Designing a helical minibinder against a bacterial mRNA interferase

The binder covered a small patch on a bacterial mRNA interferase, a short helix and its adjoining loops, where acidic side chains lay beside exposed hydrophobic ones. It was a 76-residue minibinder that faced this patch with two helices. Every structure and outcome here was computed, and none was measured in an assay.

Target sequence: MTWKWGVFLADLNPVIGSEQKGKRPVLVVSDEDFNSLMPVVTVVPITSLKPRRRVYPNEAMLEKGVAGLEARSLALAHQIRTISKERLVTRIGVVTEEAVRGAVVDALKVHLNI

Starting binder: SNNLTPAERAQKIKEKEARVIEKKAILVRTKARLRAELAKGGAGSPREIRKLKALIIIAKELIKETKREIKELKAS

In silico complex, binder last:
Amino acid sequence: MTWKWGVFLADLNPVIGSEQKGKRPVLVVSDEDFNSLMPVVTVVPITSLKPRRRVYPNEAMLEKGVAGLEARSLALAHQIRTISKERLVTRIGVVTEEAVRGAVVDALKVHLNI
Amino acid sequence: SNNLTPAERAQKIKEKEARVIEKKAILVRTKARLRAELAKGGAGSPREIRKLKALIIIAKELIKETKREIKELKAS
């Protein structure tokens, strides 16, 4: 199975009080060799872009249709996290466009100063 | 924690044994990839060599840890 650049619905909840449980799209950014070996992957959460939402340099725009996303979305590099593969519920699609992959990498570089 | 039924314990052992087999296959392939990269001499990638060496170390430790977990489950 190929994880890197895949967009998955993921169950990110630990329960936080009365918070509603839901699956959220995430983009896998960890290296595929480590993805194959380890029980975890590192992801960047994806959120839909609201009309007045400013896009910051540590975020990457995902246009409608990228990886099967139904709306313009943001990959939130500042919310990078490592999760169990068991939290990955459904594959939505794959980011294949090199320009989009580059934008995600650039956002991570900005956030992590690397 | 330690609340496994006998059927749950047996299933967990089977799953961990399958993970050991899978990790051993990865280890064999990764060693072969490292040998091939080293055989390139100066044309090899230092970054790739560093990654492959790390993968070998990690795979060996994960296999060892999983085998220990299997032994503990069988003894409980």

The first mutant was Ile26Lys/Ala32Arg/Arg68Glu. Of these binder residues only Ile26, on the first helix, touched the target, at Leu37. Predicted binding dropped. Lys26 lay against target Ser36 and hydrogen-bonded to its backbone but left Leu37, probably a poor trade, although the other changes may have contributed.

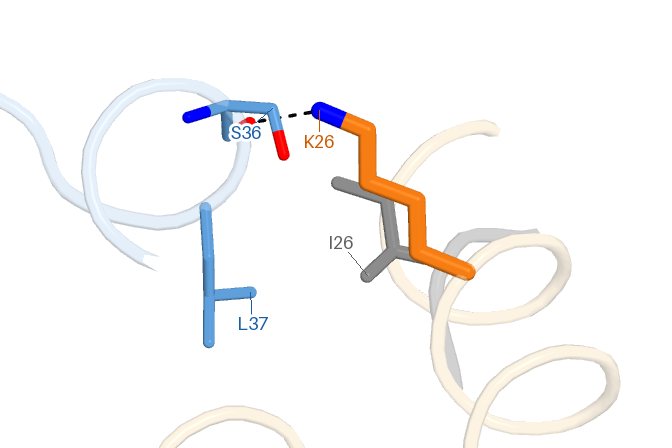
Ile26Lys beside target Ser36 and Leu37, with the old side chain gray, the new one orange and target residues blue. Each close-up shows one of several predicted models, with close polar atoms joined by dashes; a bond that most other predictions lack is treated as absent in the text.

Lys23Met/Ile26Tyr/Lys51Ile/Leu62Trp involved both helices. Binder Ile26 and Leu62 had rested on target Leu37, which Lys23 grazed, while Lys51 had formed salt bridges with target Asp31 and Asp33. The modelled interaction suffered badly, and the binder could not be placed reliably. Losing the charge pairing and crowding Leu37 with large rings were both plausible causes.

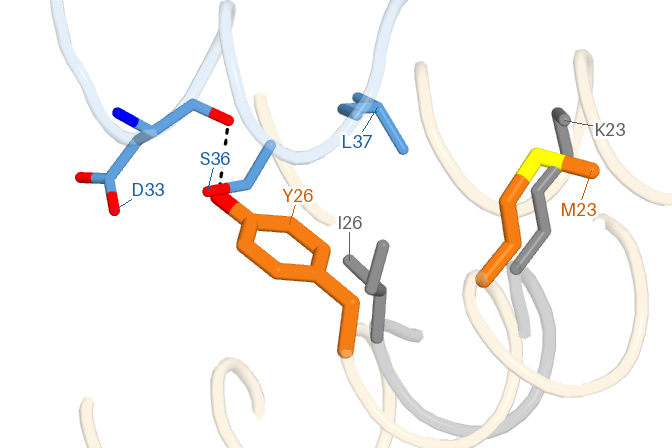
Ile26Tyr and Lys23Met with target Asp33, Ser36 and Leu37.

Ile26Ser/Lys51Arg put a small polar residue where the binder met target Leu37 and a different positive group opposite the target aspartates. The pair sharply decreased predicted affinity, leaving no dependable binding arrangement. Serine probably gave up hydrophobic cover, but its effect could not be separated from the arginine's.

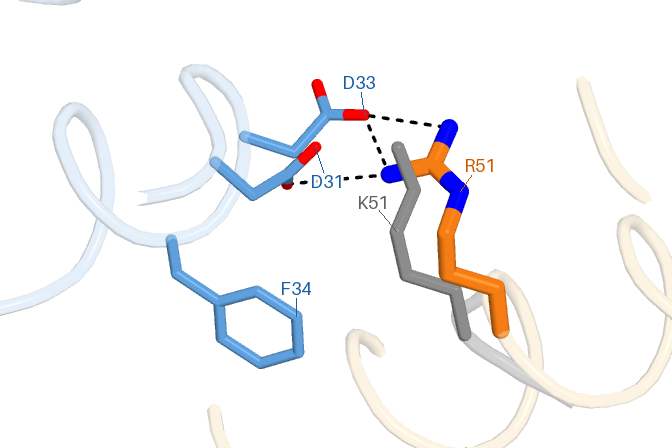
Lys51Arg with target Asp31, Asp33 and Phe34.

In Ala7Lys/Ile26Leu/Leu62Ala/Arg68Lys, binder positions 26 and 62 had both touched target Leu37, and the others had no lasting contact. With these changes in place, computed binding fell. Leu26 still reached Leu37, whereas Ala62 no longer reached the target, making that truncation the likeliest cause.

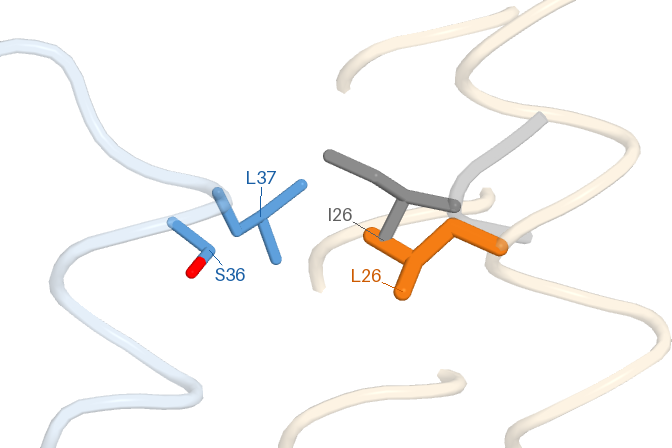
Ile26Leu with target Ser36 and Leu37.

Next came Lys23Tyr/Arg33Lys/Leu55Arg/Leu62Val. Binder Arg33 had paired with target Asp33, Leu55 had sat against target Asp33, Phe34 and Leu37, and the other two had bordered Leu37. Relative to the running best, still the starting design, predicted binding moved far downward, and no convincing complex emerged. A charge in place of the central Leu55 was a reasonable suspect, since burying one is costly.

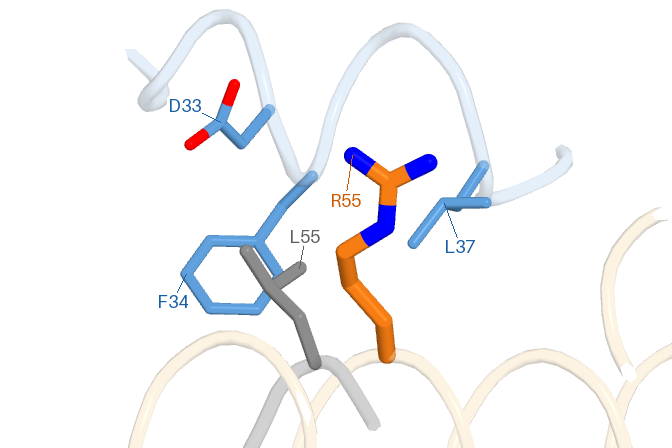
Leu55Arg with target Asp33, Phe34 and Leu37.

Leu55Phe/Ile58Asn altered neighbors on the binder's second helix, both of which had covered target Phe34 and Leu37. Binding dropped steeply in the prediction, and the binder's position became uncertain. The ring may have fitted poorly, or asparagine may have been too polar for that surface.

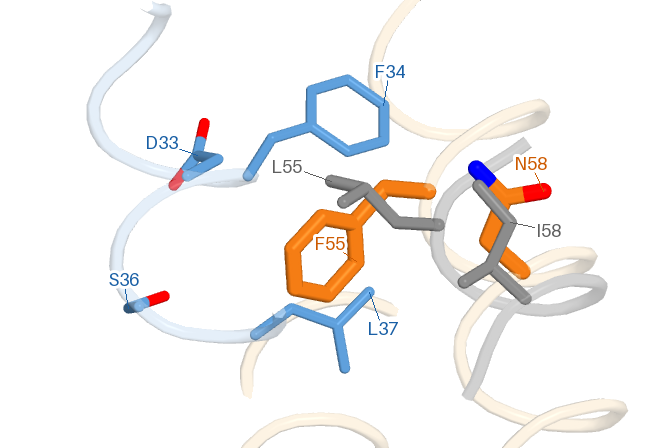
Leu55Phe and Ile58Asn with target Asp33, Phe34, Ser36 and Leu37.

In Arg19His/Lys51Arg, binder Arg19 had no steady partner, while Lys51 had lain against target Asp33 and Phe34 besides making its salt bridges. The predicted interaction suffered. Arg51 kept the bridges to target Asp31 and Asp33 but lost the packing, and the binder shifted, with its Glu48 no longer near Asp33. This suggested that lysine's shape mattered along with its charge, though His19 could not be excluded.

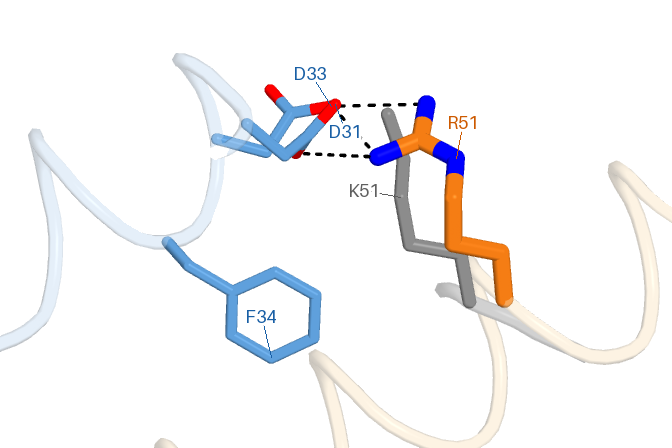
Lys51Arg beside target Asp31, Asp33 and Phe34.

Arg19Tyr/Lys51Asp/Ala59Phe changed the same two binder positions plus Ala59, which had touched target Leu37. These changes greatly decreased expected affinity and gave no trustworthy placement. An aspartate facing the target's aspartates would likely be repelled, and phenylalanine may not have fitted in alanine's space.

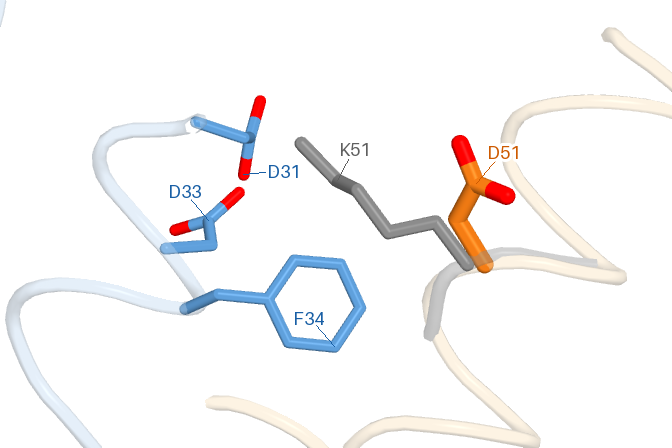
Lys51Asp, with the mutant laid onto the earlier design's pose, beside target Asp31, Asp33 and Phe34.

Arg33Pro/Leu62Lys replaced a binder partner of target Asp33 and another of target Leu37. With both in place, predicted binding fell a long way, and the complex was poorly defined. Proline could not make the salt bridge and may have disturbed the first helix, while lysine brought charge to a hydrophobic spot.

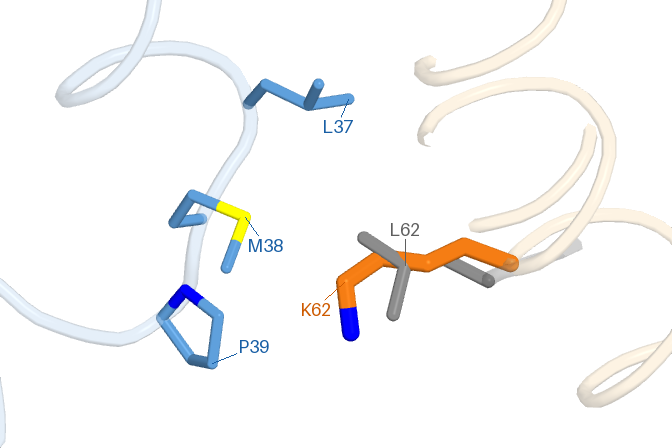
Leu62Lys with target Leu37, Met38 and Pro39.

Ile26Phe/Lys51Asn/Ala59Val/Leu62Met reshaped three binder side chains around target Leu37 and neutralized the lysine facing the target aspartates. Modelled binding moved sharply downward, with no reliable geometry to inspect. Asparagine's inability to form salt bridges was one possible reason, and altered packing another.

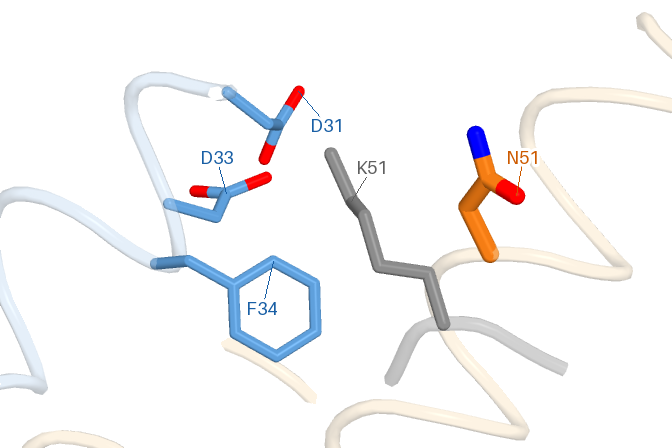
Lys51Asn with target Asp31, Asp33 and Phe34.

In Ile58Leu/Leu62Tyr, binder Ile58 had touched target Phe34 and Leu37, and Leu62 only Leu37. Predicted binding rose, and this mutant became the running best. Tyr62 spread across target Leu37, Met38 and Pro39, Leu58 settled on Phe34, and binder Ala54 now met Phe34 too. The ring probably helped by extending the interface onto the target's loop, though neither change was tested alone.

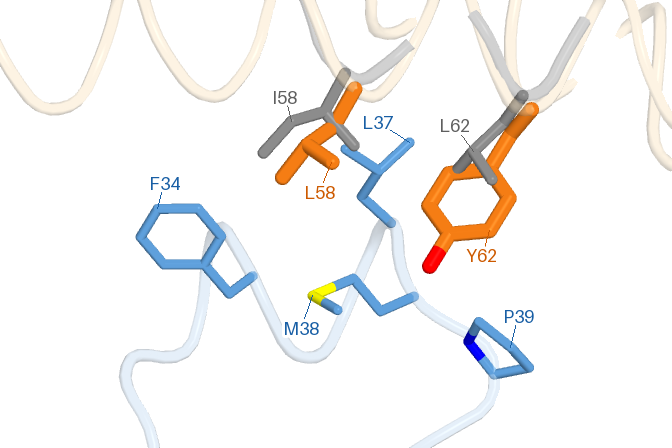
Leu62Tyr and Ile58Leu with target Phe34, Leu37, Met38 and Pro39.

On that background came Lys23Gln/Arg33Glu/Ala54Leu/Leu58Arg. Binder Lys23 had brushed target Leu37, Arg33 had paired with target Asp33, and Ala54 and Leu58 had lain on target Phe34. The computed interaction suffered heavily. Gln23 made no lasting contact and Leu54 stayed on Phe34, but Glu33 set a negative charge beside Asp33, and Arg58 only skimmed target Leu37 and Met38. Repulsion and lost packing probably both counted.

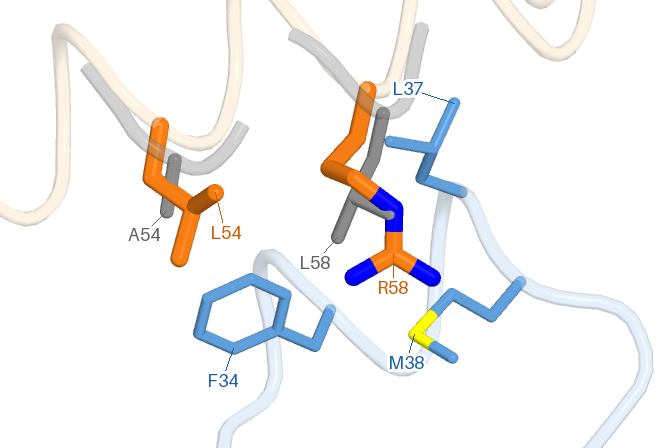
Leu58Arg and Ala54Leu with target Phe34, Leu37 and Met38.

Among the binder residues changed in Lys23Gln/Glu37Gln/Ile57Glu/Glu61His, only Lys23 had touched the target, lightly, at Leu37. The set increased predicted affinity and was carried forward. None of the new side chains made a steady contact. Instead, binder Arg19 now hydrogen-bonded to the backbone of target Ser36 and Leu37, despite nearing the like charge of target Lys85, while Ala54 left Phe34. Those bonds may explain the gain, but which change promoted them was unclear.

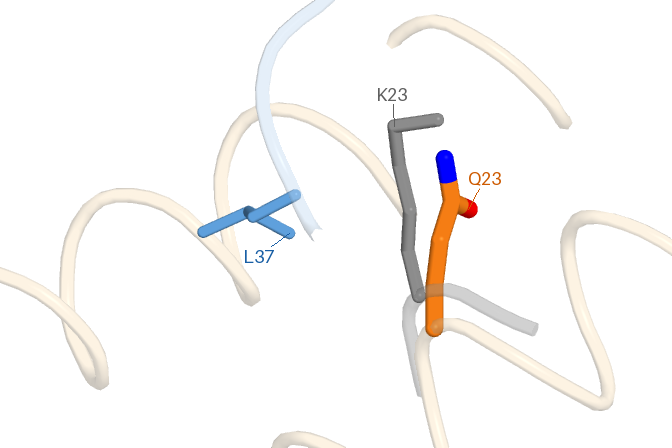
Lys23Gln with target Leu37.

Leu55Tyr/Leu58Tyr/Ala59Phe placed aromatic rings along the second helix, where Leu55 had met target Asp33 and Phe34, Leu58 had met Phe34, and Ala59 had met Leu37. Against the running best, predicted binding moved far downward, and the binder found no well-defined position. These close-fitting sites probably could not take so much bulk together.

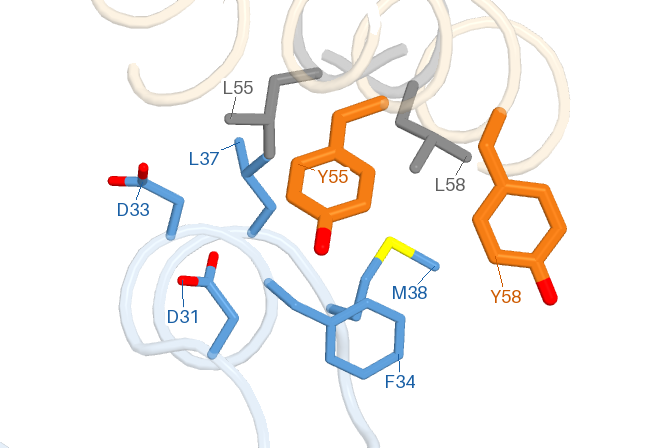
Leu55Tyr and Leu58Tyr with target Asp31, Asp33, Phe34, Leu37 and Met38.

Leu58Arg/Tyr62Ala replaced the binder leucine on target Phe34 and the ring spanning target Leu37, Met38 and Pro39. Binding dropped greatly, by the model's estimate. Arg58 made only glancing contact with Phe34, Leu37 and Met38, and Ala62 with Leu37, so the likely cause was a loss of buried hydrophobic surface.

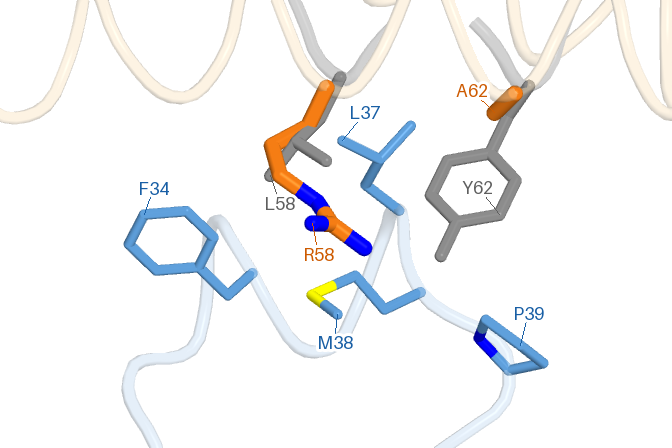
Leu58Arg and Tyr62Ala with target Phe34, Leu37, Met38 and Pro39.

Glu48Leu/Tyr62Leu changed a binder glutamate that then had no steady contact and returned that same ring to leucine. The predicted interaction suffered. Leu48 stayed clear of the target, and Leu62 reached only target Leu37. Binder Leu58 picked up target Leu37 and Met38, but Arg19 lost its backbone hydrogen bonds and its proximity to target Lys85. This supported the inference that tyrosine's longer reach was useful.

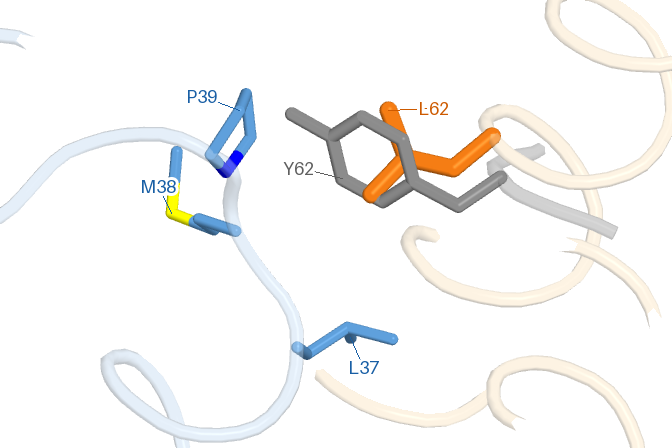
Tyr62Leu with target Leu37, Met38 and Pro39.

Lys53Arg/Glu57Ala/Lys60Pro affected second-helix residues that had made no lasting contact with the target. These changes increased the binder's predicted affinity and were kept. The new residues also stayed off the target, while binder Ala54 regained target Phe34. Proline usually bends or destabilizes a helix and might have adjusted this one, but the contacts did not really explain the gain.

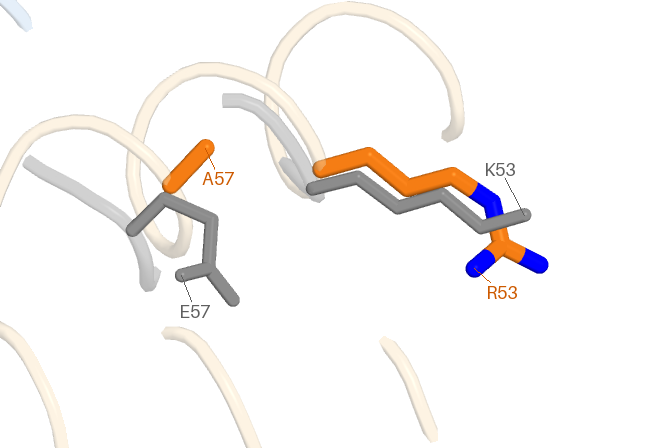
Lys53Arg and Glu57Ala, with no target residue close enough to be drawn.

That mutant was the best overall, with predicted binding far above the start. Relative to the starting binder, it carried Lys23Gln/Glu37Gln/Lys53Arg/Ile57Ala/Ile58Leu/Lys60Pro/Glu61His/Leu62Tyr.

Final binder: SNNLTPAERAQKIKEKEARVIEQKAILVRTKARLRAQLAKGGAGSPREIRKLRALIALAPHYIKETKREIKELKAS

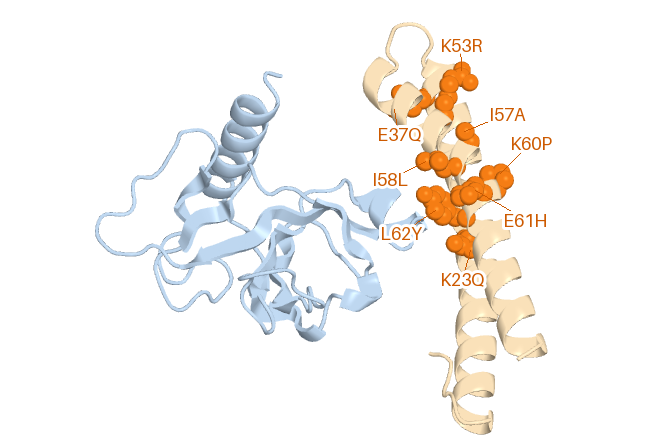
The whole final complex, with the target pale blue, the binder pale orange and side chains that differ from the start as orange spheres.

For this target, the predictions favored a compact hydrophobic face over target Phe34 and Leu37, built from binder Ala54, Leu55, Leu58 and Ala59, with Tyr62 extending it onto target Met38 and Pro39. They favored positive charge opposite the acidic edge, with binder Lys51 bridging target Asp31 and Asp33 and binder Arg33 also pairing with Asp33. On the first helix, the best design kept Ile26 against target Ser36 and used Arg19 to reach the target backbone.

Because changes always came in groups, the warnings about single positions remain inferences. The predictions argued against replacing binder Lys51, even with arginine, and against acidic residues facing the target aspartates. They also disfavored charged, polar or aromatic residues at binder positions 55 and 58, added bulk at 59, and a small or charged side chain at 62.